Antibody Fv variants against a DUF6455 domain-containing protein

The target is a DUF6455 domain-containing protein from Rhodobacterales.

Target sequence: MPALSPDTLTIDAFEERMRLRRRMFAQCGVSVAALHAAQDLDAAARRSVETCVSCDADGSCAAWLGAGQRGETPPRFCPNRDLIASLRADGRADMPVS

Starting Fv, with each chain numbered sequentially: VH: QVQLQESGPGLVKPSETLSLTCTVSGFSISSNDWHWVRQAPGKGLEWLGVIIKSGVPSYNTPFTSRLTISVDTSKNQFSLKLSSVTAADTAVYYCAREDDNYFDHWGQGTLVTVSS VL: EIVLTQSPDFQSVTPKEKVTITCRASQSIGKILHWYQQKPDQSPKLLIKHASNLHSGIPSRFSGSGSGTDFTLTINSLEAEDAATYYCQQSFSGESTFGQGTKLEIK

All structures and effects on binding described here are computed predictions, and none has been measured.

The first variant, L:Gly94→Tyr, is predicted to be severely damaging (L: and H: mark the antibody's light and heavy chains, and target residues have no prefix). The glycine sits in CDR-L3, where it grazes the target loop formed by Thr73, Pro74, Pro75 and Arg76. With tyrosine there, the Fv cannot be placed on the target with confidence, so there are no new contacts to read. The loop probably passes too close to leave room for an aromatic ring, although CDR-L3 could also need the backbone freedom of glycine.

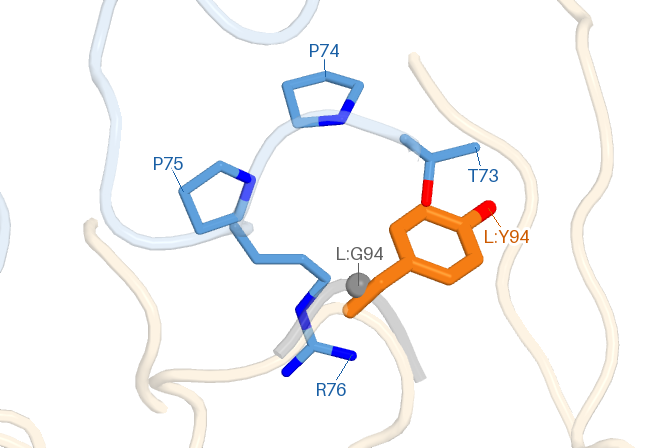
L:Gly94→Tyr, with the old residue in gray, the new side chain in orange, and target residues Thr73, Pro74, Pro75 and Arg76 in blue. Dashes in these pictures mark polar contacts in a single prediction; only those that persist from model to model count as bonds in the text.

L:Ser91→Trp, again made in the starting design, is expected to hurt badly. This CDR-L3 serine makes only glancing contact with Arg76 and Phe77, and the tryptophan variant gives no reliable model of the complex. A light contact need not mean that there is an empty pocket alongside, and an indole is likely more than this space can hold. The serine stays.

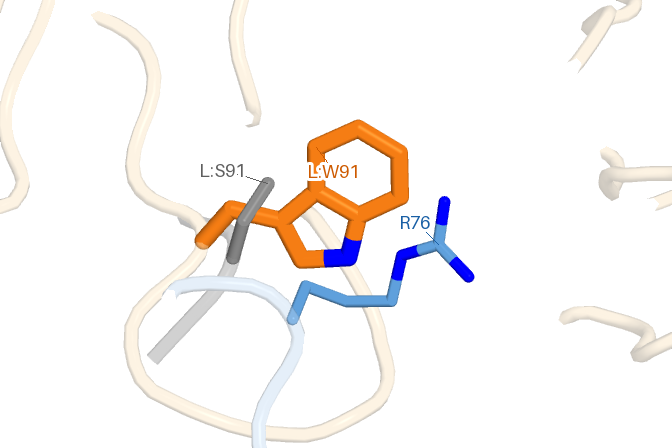
L:Ser91→Trp beside target Arg76.

In CDR-L1, L:Gly30→Asp is computed to be favorable. Where the glycine only brushes Ser60, the aspartate rests against it and hydrogen bonds to both its side chain and its backbone. Ser60 lies in a helix, and its hydroxyl and backbone amide are natural partners for a short carboxylate, which plausibly accounts for the gain. This variant becomes the best design so far, and the aspartate is carried forward.

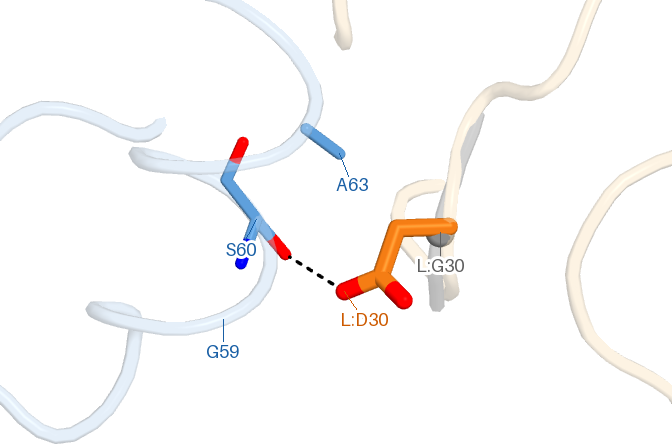
L:Gly30→Asp with target Gly59, Ser60 and Ala63.

The combination of H:Val56→Trp, H:Ser58→Asn and L:Ile32→Leu is predicted to be very damaging. In the best design so far, H:Val56 of CDR-H2 lies against Ala89, nearby H:Ser58 just reaches Thr73, and L:Ile32 of CDR-L1 contacts Ser60 and Phe77. The variant has no dependable binding geometry to compare with this. Putting tryptophan where a small valine already meets a helix looks risky, but the three mutations arrive together and the loss cannot be assigned to one. The set is dropped.

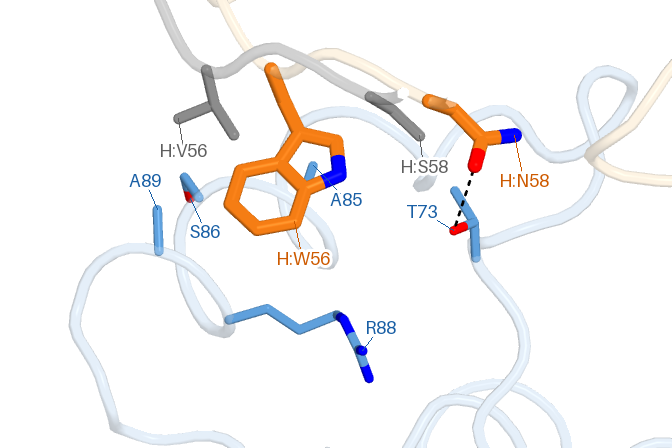
H:Val56→Trp and H:Ser58→Asn with target Thr73, Ala85, Ser86, Arg88 and Ala89.

H:Val50→Asp, in CDR-H2, is computed to be strongly unfavorable. The valine is only marginally in contact with Arg76, whereas the aspartate forms a salt bridge to it. Arg76 also picks up packing from H:Trp47 and a hydrogen bond from the backbone of L:Gly94. In exchange, H:Asp33 loses its salt bridge to Arg76, and the backbone of H:Asp100 loses its hydrogen bond to Arg81. Since H:Asp33 and H:Glu98 already pair with Arg76 before the mutation, a further carboxylate may simply compete with them while being costly to bury. Valine is retained.

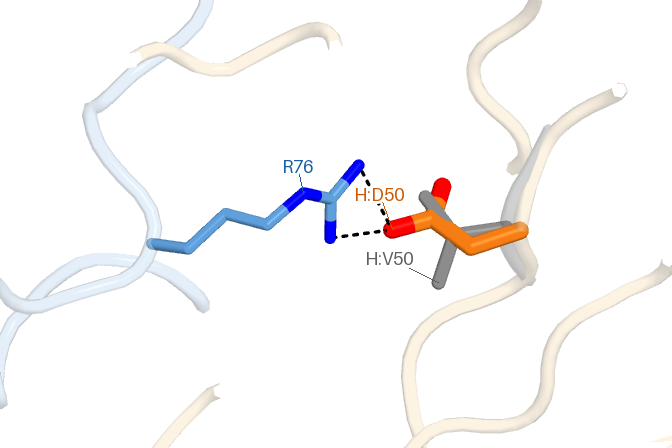
H:Val50→Asp next to target Arg76.

On its own, H:Ser58→Asn is predicted to be tolerated, with essentially no net change. The longer side chain turns a faint contact with Thr73 into packing and a hydrogen bond, while the salt bridge between H:Lys53 and Asp82 disappears. The mutation is not kept. Its neutrality does suggest that the trouble in the earlier triple variant comes from H:Val56→Trp, from L:Ile32→Leu, or from the mutations acting in concert.

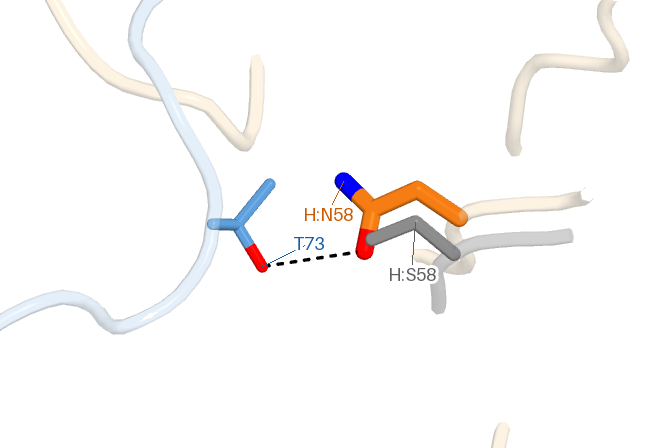
H:Ser58→Asn alongside target Thr73.

H:Pro57→Ala is expected to help. Neither residue makes a consistent contact with the target from this CDR-H2 position, so the effect appears to be indirect. H:Val50 and L:Ser91 both settle against Arg76, and the H:Lys53 salt bridge to Asp82 is lost, which suggests that this bridge is dispensable. Releasing the proline's backbone constraint may let the Fv seat more snugly around the arginine, though the contacts do not establish that. The best design so far now carries H:Ala57 along with L:Asp30.

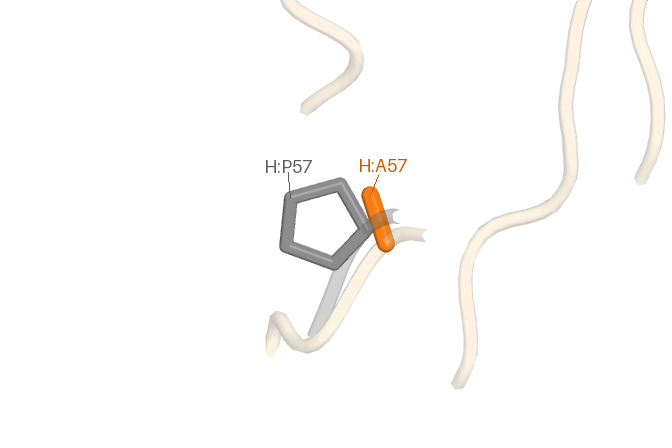
H:Pro57→Ala, with no target residue near enough to be drawn.

A variant with H:Ile52→Leu, H:Asp100→Asn and L:Ile32→Trp is computed to be unfavorable. The leucine in CDR-H2 lies against Asp82 as the isoleucine does. The tryptophan keeps the contacts with Ser60 and Phe77 and adds a hydrogen bond to Ser60. In CDR-H3, however, H:Asn100 has no lasting contact with the target, so the backbone hydrogen bond to Arg81 is gone. H:Ser54 also loses its hydrogen bond to Ser86, H:Val50 its packing with Arg76, and H:Asn101 its packing with Phe77. These scattered losses seem to outweigh the local gain, although no single mutation can be blamed. None is adopted.

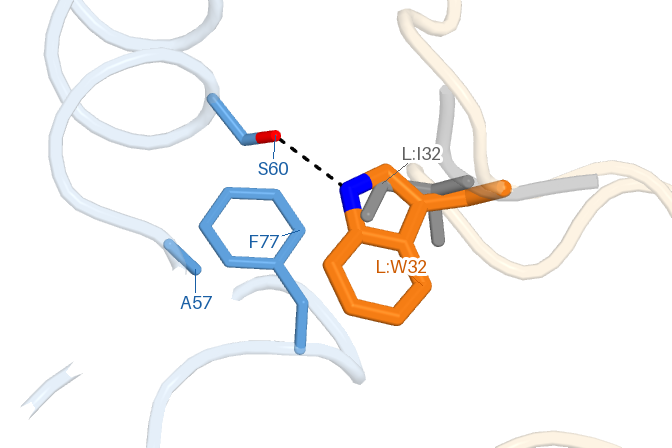
L:Ile32→Trp with target Ala57, Ser60 and Phe77.

L:Phe92→Asn is expected to hurt a great deal. The CDR-L3 phenylalanine covers Ala63, Trp64 and Phe77, a hydrophobic patch where a target helix meets a loop. With asparagine, no convincing placement of the Fv emerges. A small polar amide is a poor substitute for a ring against that surface, and the result points to L:Phe92 as an anchor. It remains in place.

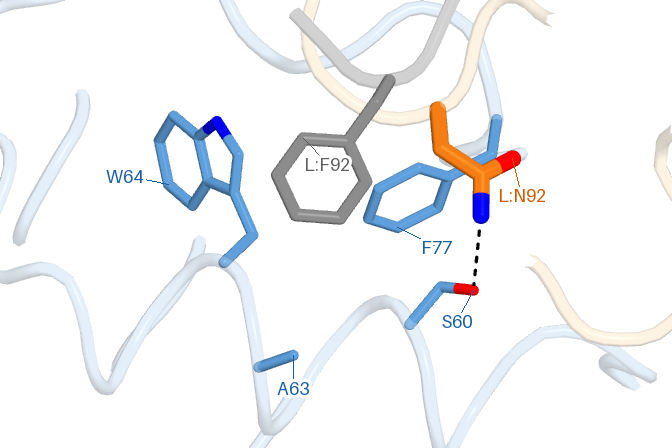
L:Phe92→Asn among target Ser60, Ala63, Trp64 and Phe77.

Further along CDR-L3, L:Ser96→Leu is computed to be neutral. The serine makes no persistent contact, while the leucine reaches Arg76 and packs against it. At the same time, H:Val50 and L:Ser91 give up their packing with that arginine. It looks like an exchange of one way of enclosing Arg76 for another, and the best design so far is unchanged.

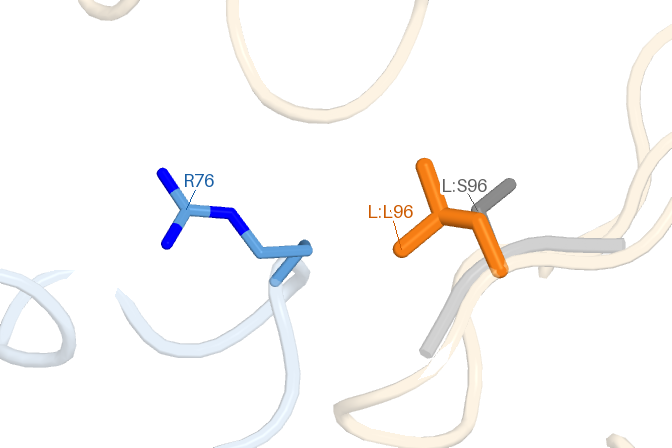
L:Ser96→Leu near target Arg76.

L:Asn53→Thr is predicted to be tolerated, without benefit. This CDR-L2 position does not engage the target with either side chain, so there is little reason for a swap between small polar residues to matter. The asparagine stays.

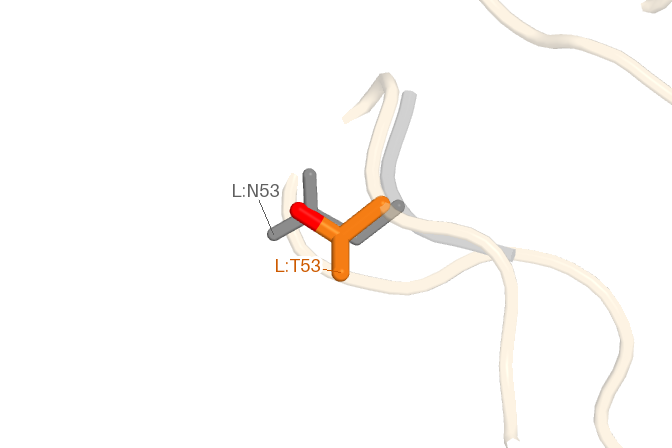
L:Asn53→Thr, with no target residue within drawing distance.

Together, H:Asp100→Asn, H:Asn101→His and L:Ser96→Leu are computed to be highly unfavorable. The histidine preserves the packing with Arg76 and Phe77, and the leucine again meets Arg76, but H:Asn100 only skims Arg81 and lacks the backbone hydrogen bond. H:Val50 comes away from Arg76 and H:Val56 from Ala85. The H:Lys53 salt bridge to Asp82 returns without rescuing the variant, which is discarded. Because the leucine is neutral alone, suspicion falls on the two CDR-H3 mutations, or on crowding when all three surround the same arginines.

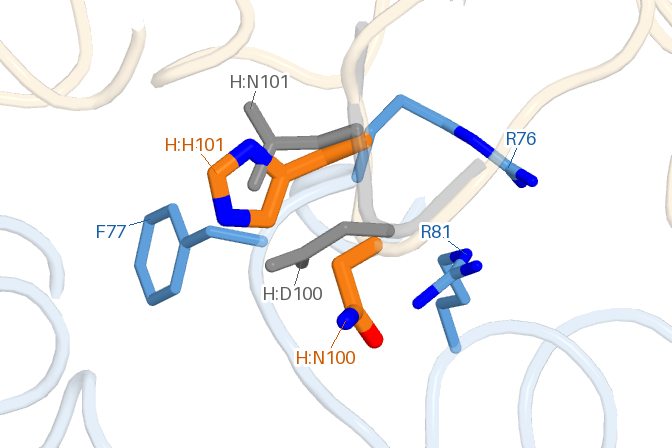
H:Asn101→His and H:Asp100→Asn with target Arg76, Phe77 and Arg81.

The variant carrying H:Glu98→Gln, H:Asp100→Lys and L:Lys31→His is predicted to be severely damaging. In the best design so far, H:Glu98 of CDR-H3 forms salt bridges to both Arg76 and Arg81, H:Asp100 holds Arg81 through its backbone, and L:Lys31 of CDR-L1 lightly touches Asp56 and Ser60. The mutated complex is too uncertain for its contacts to be interpreted. Electrostatics offers the likeliest explanation, since one acid is neutralized and another becomes positive right beside two arginines, but the individual effects are not separated. All three mutations are left behind.

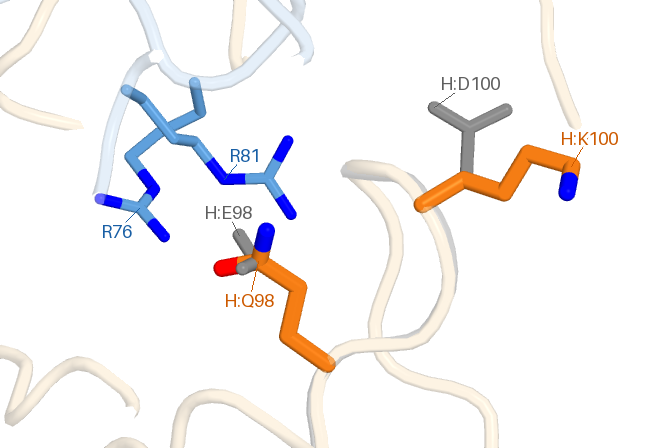
H:Glu98→Gln and H:Asp100→Lys, laid onto the earlier design's pose, with target Arg76 and Arg81.

Taken alone, H:Asn101→His is expected to hurt. Histidine contacts Arg76 and Phe77 just as asparagine does, but around it H:Val50 and L:Ser91 lose their packing with Arg76, and the H:Asp100 backbone lets go of Arg81. The bulkier ring may be nudging CDR-H3 and the arginines out of register. This mutation could explain part of the larger loss seen when it is combined with H:Asp100→Asn and L:Ser96→Leu. H:Asn101 is retained.

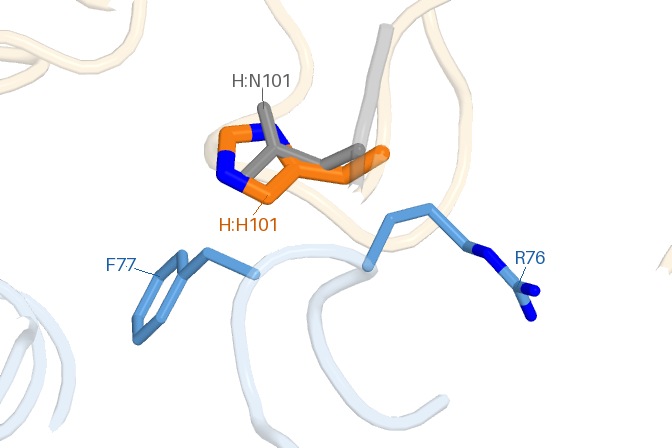
H:Asn101→His beside target Arg76 and Phe77.

Combining H:Ser58→Met, L:Ser93→Met and L:Ser96→Leu is predicted to be advantageous. H:Met58 lies across Thr73 and Ala85, where the serine hardly reaches Thr73. In CDR-L3, L:Met93 trades the serine's faint contacts with Trp64, Pro75 and Arg76 for packing against Gln69, and L:Leu96 adds its contact with Arg76. Some interactions go: the salt bridge from H:Asp33 to Arg81, and the packing of H:Val50 with Arg76 and of H:Val56 with Ala85. Longer nonpolar side chains presumably cover surface that the serines leave open. The leucine is neutral alone, so the gain probably involves one or both methionines, perhaps in cooperation with it. All three mutations are kept.

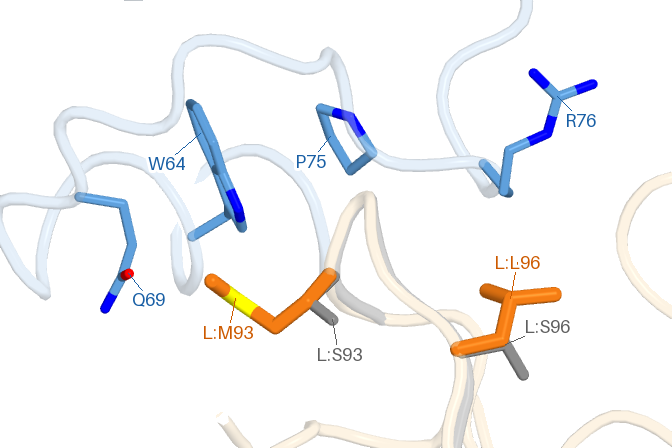
L:Ser93→Met and L:Ser96→Leu with target Trp64, Gln69, Pro75 and Arg76.

That variant is the best design overall. It differs from the start by H:Pro57→Ala, H:Ser58→Met, L:Gly30→Asp, L:Ser93→Met and L:Ser96→Leu. Its interface is modelled with confidence, and its predicted binding is far better than that of the starting Fv.

Final Fv: VH: QVQLQESGPGLVKPSETLSLTCTVSGFSISSNDWHWVRQAPGKGLEWLGVIIKSGVAMYNTPFTSRLTISVDTSKNQFSLKLSSVTAADTAVYYCAREDDNYFDHWGQGTLVTVSS VL: EIVLTQSPDFQSVTPKEKVTITCRASQSIDKILHWYQQKPDQSPKLLIKHASNLHSGIPSRFSGSGSGTDFTLTINSLEAEDAATYYCQQSFMGELTFGQGTKLEIK

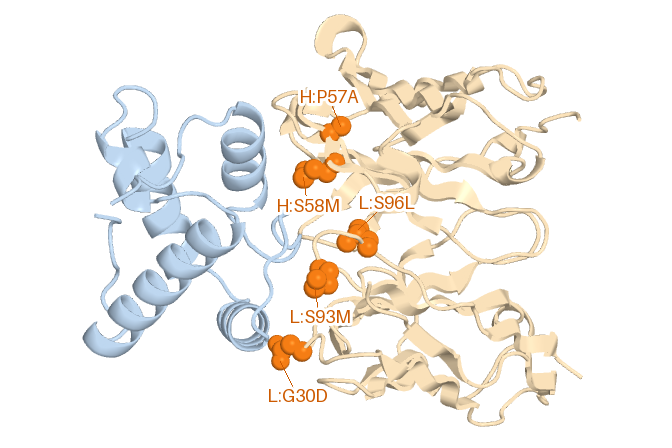
The whole final complex, with the target in pale blue, the Fv in pale orange, and the side chains that differ from the start as orange spheres.

Against this target, the predictions favor a binder organized around Arg76, Arg81 and the neighboring hydrophobic patch. The arginines call for well-placed acids, with H:Glu98 bridging both and H:Asp33 pairing with Arg76. They also appear to suit a CDR-H3 that offers the H:Asp100 backbone to Arg81 and a compact H:Asn101 to Arg76 and Phe77. The patch of Ala63, Trp64 and Phe77 is served by the aromatic ring of L:Phe92, with aliphatic L:Ile32 alongside on Ser60 and Phe77.

Around this center, the favored design has a short hydrogen bond acceptor, L:Asp30, facing Ser60. CDR-H2 follows the helix bearing Asp82, Ser86 and Ala89 with nonpolar H:Ile52 and H:Val56 and the hydroxyl of H:Ser54, and it does better with H:Ala57 than with proline. The longer nonpolar side chains of H:Met58, L:Met93 and L:Leu96 are favored as a group.

The predictions argue against large aromatics in place of L:Ser91 or L:Gly94, a small polar residue in place of L:Phe92, histidine in place of H:Asn101, and combinations that strip the acids from CDR-H3. They also argue against an extra acid in place of H:Val50: a new salt bridge to Arg76 can accompany much poorer predicted binding when the existing contacts around the arginines are lost.